Q: Which surface of the target does this nanobody cover?

A: It covers a largely helical patch, with neighbouring loops, on a bacterial HxlR family transcriptional regulator.

Q: Here is the target: MKAKLKYFIEVKGEYYNCPIELTLSMISGKWKGIILWHLIGNDTLRFNELEKAIPSISQRMLTKELREMEKHGFIYRKVYPQVPPKVEYSLSDLGRSVIPIIKSLSEWGSNYAQNCGKIYIKE

And the starting nanobody: QLQLVESGGGLVQAGGSMRLSCAASGSISRYFLGWHRQAPGKQRELVAAIDIFVGIYDDSVKGRFTISRDNTKNTVYLQMNSLKVEDTAVYYCARWRSTDPGRRYWGQGTQVTVSS

Predicted starting complex, target first:
């Protein structure tokens, strides 16, 4: 019998079978990439600015996604104790390290859409 | 106050090339930028736009026009090759944020005339 060494990755008490699984657990889904994309293009954004930028996301889902992204260390949440309170989101250094991945996703999607679909820009 | 100033337009023969520039008075790094054109008697139409990573193009100019940006010079460019008479129009530079694309800032426009 030839036992094959299987490896796994442990990060913060969670286990992954390979690096791709880890990456997807952190940035995949309908919303995280889109949120990162808007934050890359802006210094800081408030919650309502992200809502406006992503009209298809519910307020509940945006809250959930931002909490997960903060937990993973991709974004900072800064609360200014004024009246009314001001809450801003921005990329951490770890979040910025994902920029090449988001760029590649955007480039691939743009090329696919231009070759196989149509792109419209809203006024 | 933000200003967008287009330049580089003029008269060119069909098949020729022309490069438009749009200089902004302030930083463009956090903005999307685009070129629109308006031919006589027609509505203003998008020609090309560039987000933080990629340019996109109307089908009528795809493969002939290239949009680019230089954030250090606060300038966006439109390289126009293989020009056709149908490209004759006033070309407008615009900028907007991804978070509010309906609030666009427009330049004054530059005339491009393609003669046969």
């Amino acid at each position: 019998m030839k036992a094959k060494l299987k490896y796994f990755i442990e990060v913060k008490g969670e286990y992954y079978n390979c690096p791709i699984e880890l990456t997807l657990s952190m940035i995949s889904g309908k919303w995280k990439g889109i949120i990162l994309w808007h934050l890359i293009g802006n210094d800081t954004l408030r919650f309502n600015e992200l809502e406006k930028a992503i009209p298809s996301i519910s307020q509940r889902m945006l809250t959930k996604e931002l909490r997960e992204m903060e937990k993973h260390g991709f974004i900072y949440r800064k609360v200014y104790p004024q009246v009314p309170p001001k809450v801003e989101y921005s990329l951490s250094d770890l979040g910025r390290s994902v920029i090449p991945i988001i760029k590649s996703l955007s480039e691939w999607g743009s090329n696919y859409a231009q070759n196989c679909g149509k792109i419209y820009i809203k006024e | 106050q933000l200003q967008l100033v287009e330049s580089g337009g003029g008269l060119v023969q069909a098949g020729g090339s022309m490069r438009l520039s749009c200089a902004a008075s302030g930083s463009i790094s956090r903005y999307f930028l685009g070129w629109h054109r308006q031919a006589p008697g027609k509505q203003r139409e998008l020609v090309a736009a560039i987000d933080i990573f990629v340019g996109i193009y109307d089908d009528s100019v795809k493969g002939r026009f290239t949009i680019s940006r230089d954030n250090t010079k606060n300038t966006v460019y439109l390289q126009m090759n293989s020009l056709k008479v149908e490209d004759t129009a006033v070309y407008y530079c615009a900028r907007w944020r991804s978070t509010d694309p309906g609030r666009r800032y427009w330049g004054q426009g530059t005339q491009v005339t393609v003669s046969s």

How should I read the comparisons?

A: Every structure and outcome reflects a computed view of the interface, not a laboratory measurement. Each mutant is compared with the parent sequence, the best design so far. Numbering is sequential along each chain and follows no antibody scheme.

Q: W96L+R97Q changes CDR3, where Trp96 has no steady target contact and Arg97 hydrogen-bonds to target Asn42. Which is predicted to bind more tightly, mutant or parent sequence?

A: The parent sequence, which stays. The mutant cannot be placed reliably on the target. Losing the hydrogen bond may matter, or tryptophan may support the loop; this pair cannot separate the two.

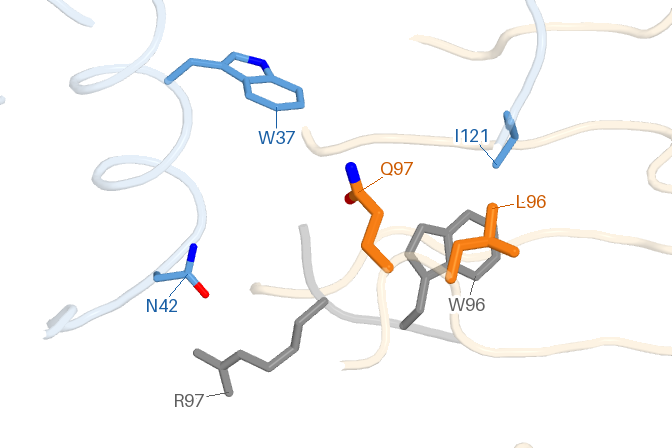
W96L+R97Q is laid onto the earlier pose near target Trp37, Asn42 and Ile121, with old side chains gray, new ones orange and target residues blue. Throughout, dashed lines are the polar contacts of just the one model drawn; a bond that most other predictions lack is treated as absent in the text.

Q: Ala49 in CDR2 grazes target Ile121, and Thr99 in CDR3 rests against target Leu45 and Ala53. Would A49V+T99V hurt binding?

A: No, it is predicted to help, and both substitutions carry forward. Val49 has no steady contact, while Val99 keeps threonine's partners and adds target Asn42. A methyl replacing a hydroxyl may suit leucine and alanine, though neither substitution can take sole credit.

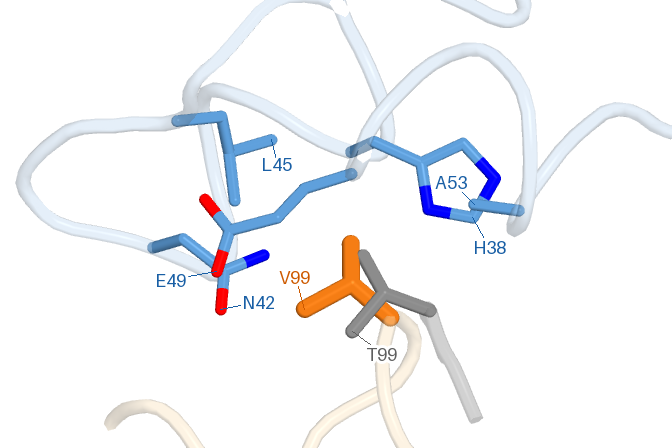
T99V is shown with target His38, Asn42, Leu45 and Ala53.

Q: Phe53 in CDR2 nestles among target Trp37, Ile40, Ile99, Ile102, Lys103 and Ser106. Is F53N an upgrade or a downgrade?

A: A large predicted downgrade, with no dependable binding pose, so Phe53 stays. A small, polar amide probably cannot replace an aromatic ring in this mostly hydrophobic pocket.

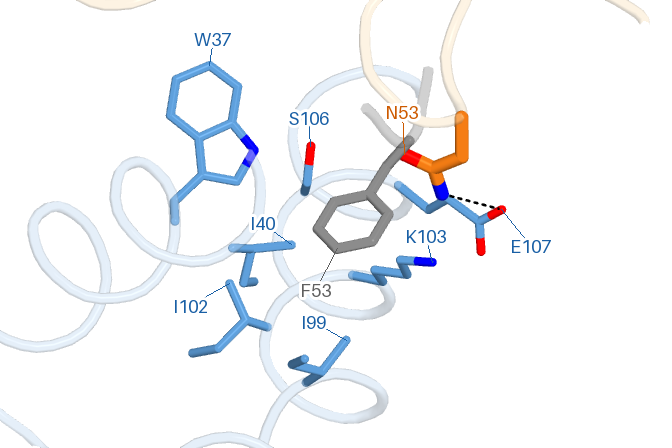
F53N is shown with target Trp37, Ile40, Ile99 and Ile102.

Q: Arg30 in CDR1 lies against target Gly41 and Asp43, forming a salt bridge with the latter. Tighter or looser binding after R30T?

A: Neither, really, in the prediction, and the parent sequence stands. Thr30 keeps only the Gly41 contact, suggesting that the salt bridge contributes little.

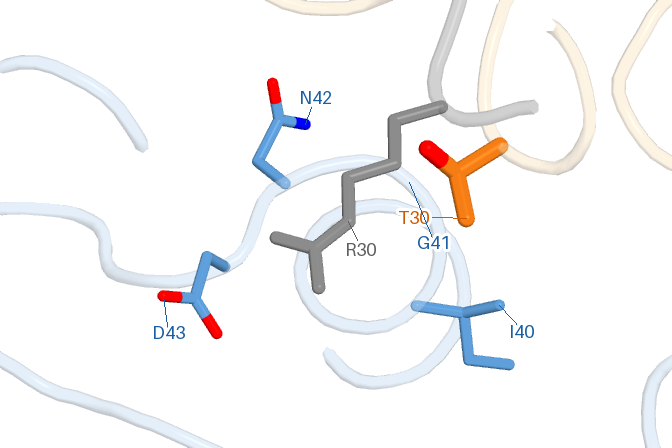
R30T is shown with target Ile40, Gly41, Asn42 and Asp43.

Q: R30Y+V99T replaces that same arginine along with Val99, which touches target Asn42, Leu45 and Ala53. Suppose I claim it binds better: agree or disagree?

A: Disagree; it is predicted to be about equal and is not kept. Tyr30 reaches target Ile40 and Ile99, while Thr99 retains only Leu45. Binder Ile52 leaves target Ile40, and binder Arg97 moves its hydrogen bond from target Asn42 to the Gly41 backbone. Gains and losses may cancel.

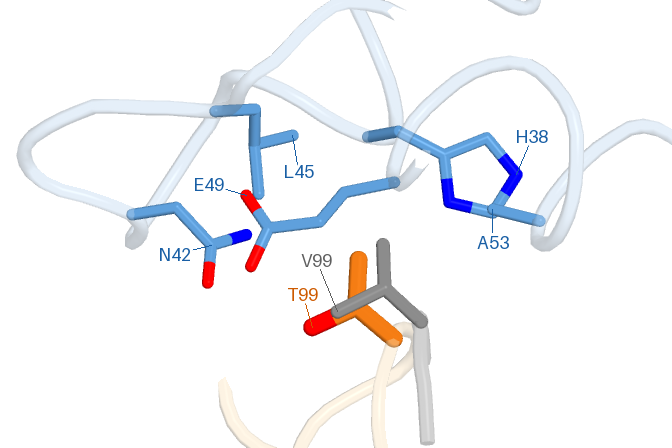
V99T is shown with target Asn42, Leu45 and Ala53.

Q: Gly55 in CDR2 only brushes target Ser110 and Gln114. Does binding drop with G55A?

A: No, predicted binding climbs, and Ala55 joins the parent sequence. It brushes the same residues, while binder Val99 gains target His38 and binder Arg30 stops packing against target Asp43. The local contacts don't explain the gain; alanine may help by restricting the loop's flexibility.

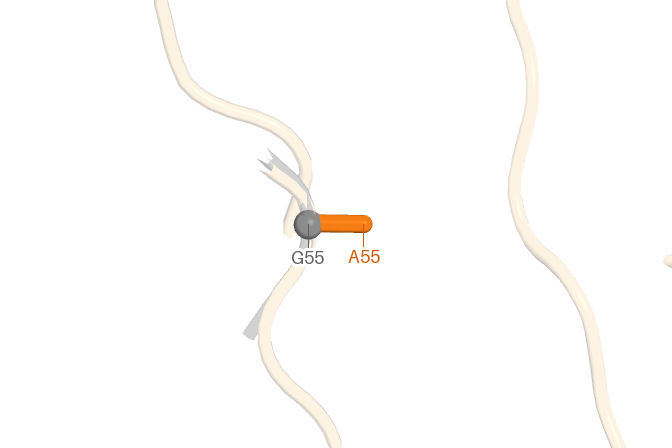
G55A is shown with no target residue close enough to draw.

Q: F53Y adds a hydroxyl to the ring sitting among target Trp37, Ile40, Ile99, Ile102, Lys103 and Ser106. Which binds more tightly, mutant or parent sequence?

A: The parent sequence, by prediction, so it stays. Tyr53 keeps Trp37, Lys103 and Ser106 but loses the isoleucines. That nonpolar part of the pocket probably accommodates a hydroxyl poorly.

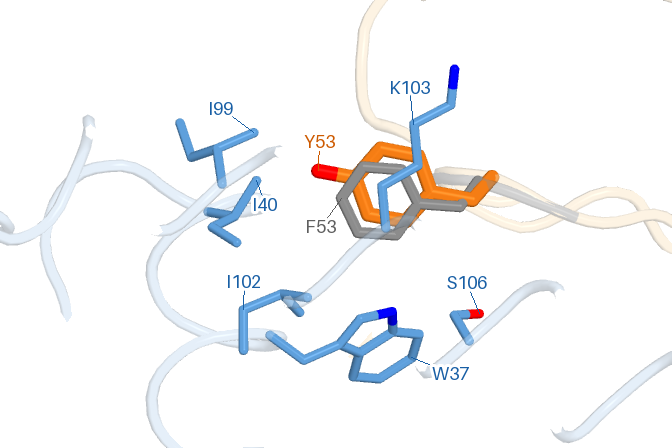
F53Y is shown with target Trp37, Ile40, Ile99 and Ile102.

Q: Binder Arg30 still touches target Gly41 and pairs with Asp43. Would R30G hurt?

A: No real effect is expected, and the parent sequence is unchanged. Gly30 just skims Gly41, again suggesting that the salt bridge is dispensable.

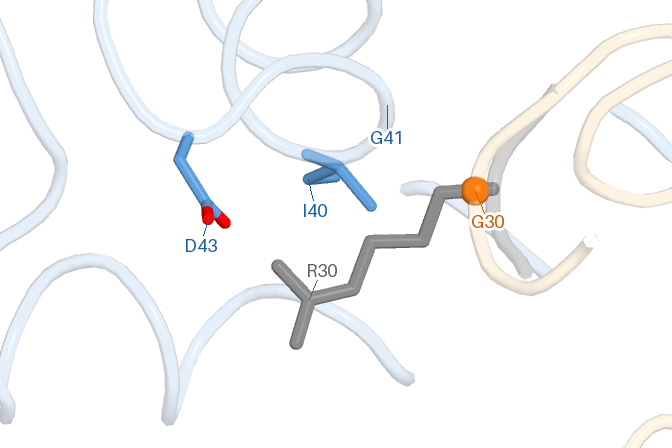
R30G is shown with target Ile40, Gly41 and Asp43.

Q: Tyr57 in CDR2 makes glancing contact with target Ile121. Is Y57L an upgrade or a downgrade?

A: Neither; it is a predicted sideways move, and Tyr57 stays. Leu57 grazes target Ile119 and Ile121, and binder Leu46 gains a backbone hydrogen bond to target Glu123, without evident benefit. Position 57 seems peripheral.

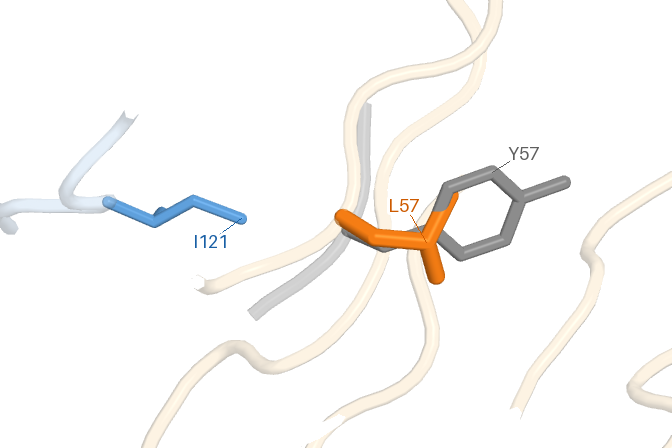
Y57L is shown with target Ile121.

Q: Y57F removes only the hydroxyl from that tyrosine beside target Ile121. Tighter or looser?

A: Neither, as modelled, so it is not adopted. Phe57 makes the same light contact. Apparently neither hydroxyl nor ring matters much here.

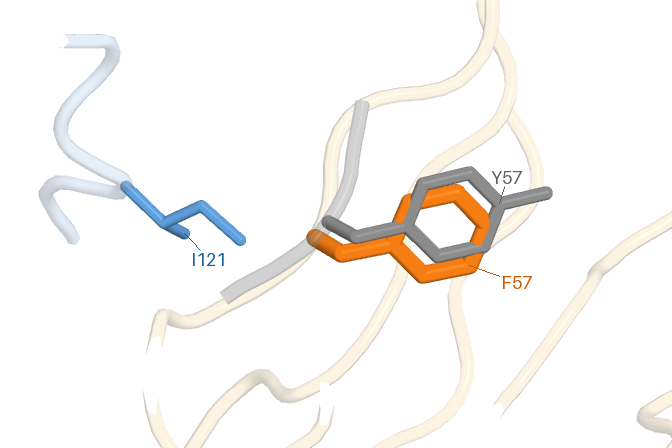
Y57F is shown with target Ile121.

Q: Val54 in CDR2 sits against target Glu107 and Ser110. Binder Arg97 hydrogen-bonds to target Asn42 and forms a salt bridge with Glu49. If I say V54Y+R97L binds better, do you agree?

A: No, it is predicted to bind far worse and is discarded. No reliable pose emerges. Tyrosine may crowd the helix, and leucine cannot make arginine's polar interactions, but either or both could be responsible.

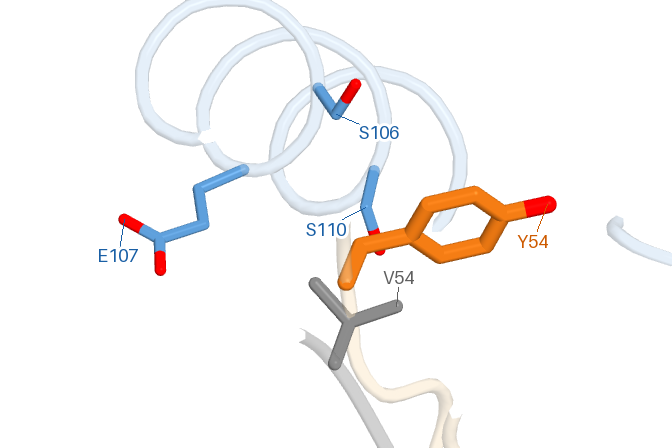
V54Y is shown with target Ser106, Glu107 and Ser110.

Q: Ile56 in CDR2 leans on target Ile119 and Ile121. Does binding drop with I56N?

A: No, it rises in the prediction, and Asn56 carries forward. It keeps only Ile119, while binder Val49 and Asp58 now meet target Ile121. The gain may come from this repacking around the target's tail, though the contacts leave the cause uncertain.

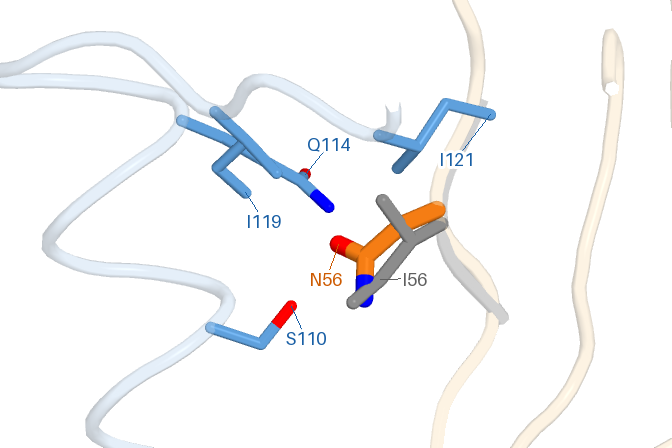
I56N is shown with target Ser110, Gln114, Ile119 and Ile121.

Q: F53M+S98L replaces the pocket phenylalanine and CDR3's Ser98, which touches target Trp37 and hydrogen-bonds to His38 and Asn42. Does the mutant or the parent sequence bind more tightly?

A: The parent sequence, by a wide predicted margin, and it stays. The mutant has no trustworthy placement. Methionine lacks the flat ring and leucine the hydrogen-bonding hydroxyl, so either could contribute.

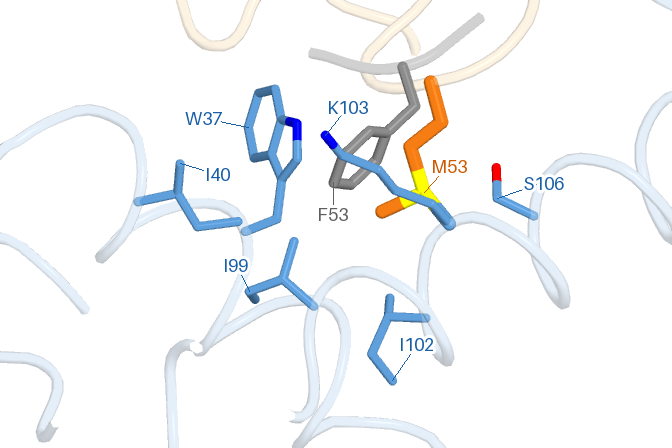
F53M is shown with target Trp37, Ile40, Ile99 and Ile102.

Q: Binder Arg30 now touches just target Gly41, while binder Val99 meets target His38, Asn42, Leu45 and Ala53. Would R30V+V99H hurt?

A: Yes, it is predicted to hurt, and is set aside. Val30 keeps Gly41. His99 hydrogen-bonds to Asn42 and touches Leu45 and Glu49, but loses His38 and Ala53. Binder Ile52 gains target Ile40, while binder Arg97 loses its salt bridge to target Glu49. Given the tolerance at position 30, the bulkier histidine is the likelier cause, although it is not tested alone.

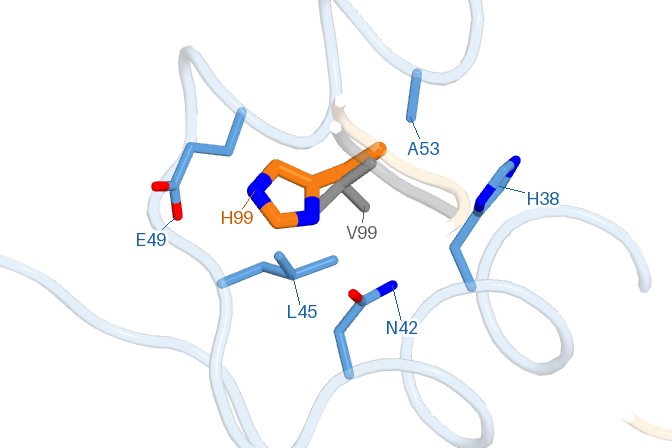
V99H is shown with target His38, Asn42, Leu45, Glu49 and Ala53.

Q: On this parent sequence, with Arg30 against target Gly41, is R30G an upgrade or a downgrade?

A: Another sideways move in predicted binding, so it is not kept. Gly30 hardly reaches Gly41, a contact that seems worth little.

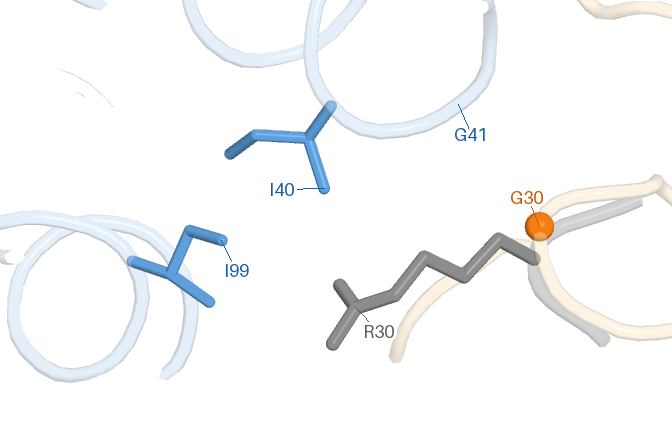
R30G is shown with target Ile40, Gly41 and Ile99.

Q: Arg104 in CDR3 forms a salt bridge with target Glu123. Tighter or looser after R104N?

A: Far looser, by prediction, so Arg104 stays. Asn104 has no steady contact, and the binder's framework Leu46 also loses Glu123. The long, positive side chain probably holds the target's acidic end in place, which a short, neutral amide cannot do.

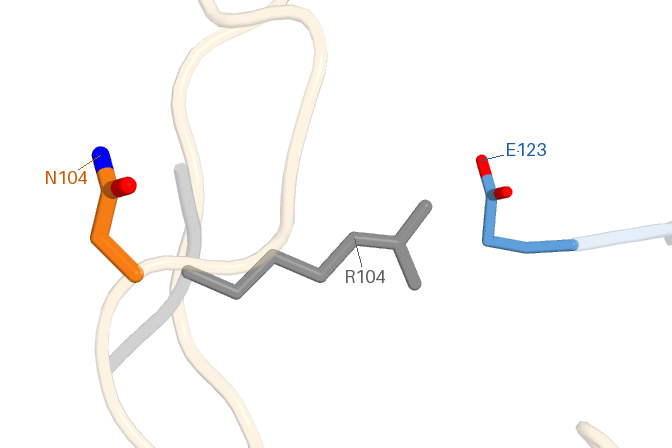
R104N is shown with target Glu123.

Q: In CDR1, Arg30 touches target Gly41 and Phe32 rests on target Trp37. Say I claim R30G+F32I binds better: agree or disagree?

A: Agree, it is predicted to bind better and becomes the parent sequence. Gly30 and Ile32 only graze those respective partners, while binder Ile52 gains target Ile40. Since R30G alone is neutral, F32I appears to matter, by itself or together with glycine. Less bulk beside Trp37 may let CDR2 settle closer.

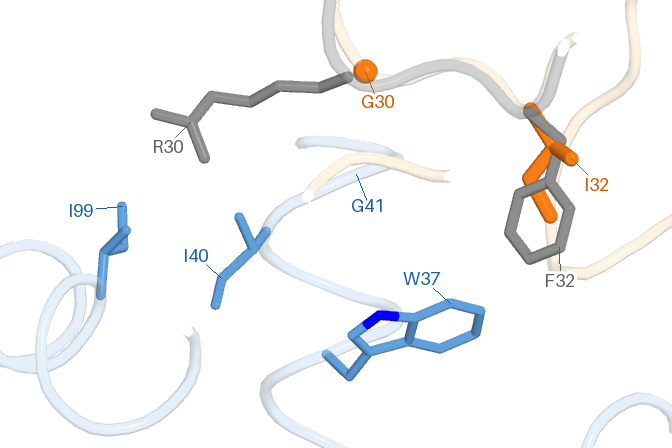
R30G+F32I is shown with target Trp37, Ile40, Gly41 and Ile99.

Q: Binder Asn56 lies against target Ile119. Does binding drop with N56Y?

A: No, predicted binding holds steady, and Asn56 stays. Tyr56 touches both Ile119 and Ile121, but binder Glu45 and Asp58 lose their salt bridges to target Lys122, and binder Val99 loses target Asn42. The added packing may offset those losses.

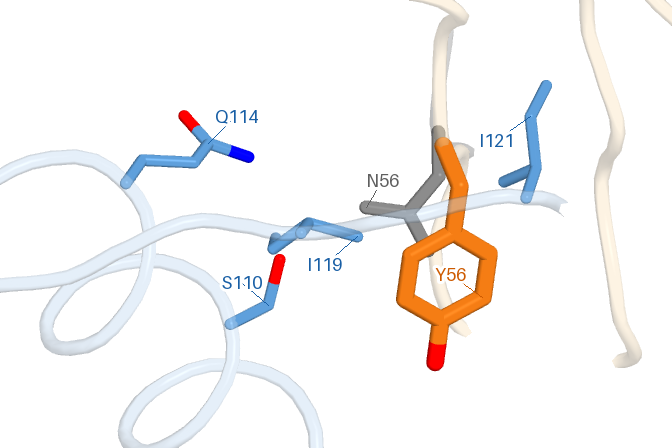
N56Y is shown with target Ser110, Gln114, Ile119 and Ile121.

Q: Which design comes out best overall?

A: The one carrying R30G+F32I+A49V+G55A+I56N+T99V. It is predicted to bind far better than the start, with a confidently modelled interface.

Its sequence is: QLQLVESGGGLVQAGGSMRLSCAASGSISGYILGWHRQAPGKQRELVAVIDIFVANYDDSVKGRFTISRDNTKNTVYLQMNSLKVEDTAVYYCARWRSVDPGRRYWGQGTQVTVSS

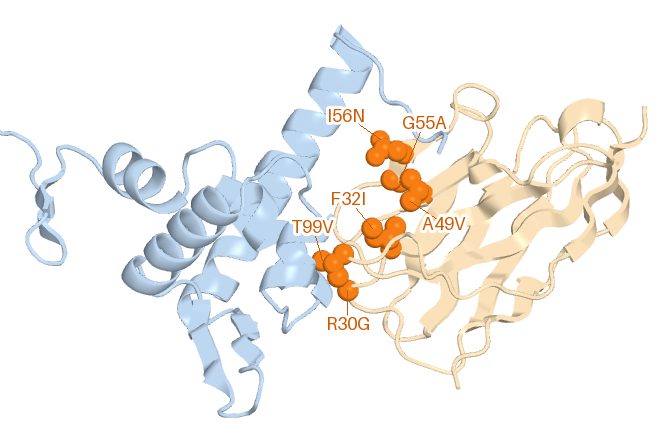
The whole complex is shown with the target pale blue, the binder pale orange and side chains that differ from the start as orange spheres.

Q: What does this target want from a binder?

A: The predictions favor phenylalanine at binder position 53, in the pocket lined by target Trp37, Ile40, Ile99 and Ile102, and arginine at 104, paired with target Glu123. Single substitutions support both. Beside the pocket, binder Ile52 and Val54 supply aliphatic packing.

In CDR3, they favor Arg97 and Ser98 for polar bonds to target His38, Asn42 and Glu49, and a compact Val99 against target Leu45 and Ala53, though that evidence comes from paired substitutions. Along the target's tail, binder Leu46, Val49 and Asp58 cover Ile121, while acidic Glu45 and Asp58 pair with target Lys122.

Elsewhere in the binder, they favor alanine over glycine at 55, asparagine over isoleucine at 56, where tyrosine does about as well as asparagine, and isoleucine at 32 alongside Gly30. Positions 30 and 57 appear tolerant. The things to avoid are polar groups at 53, a short neutral residue at 104 and, less certainly, bulk at 54 or 99 or loss of the hydrogen-bonding side chains Arg97 and Ser98.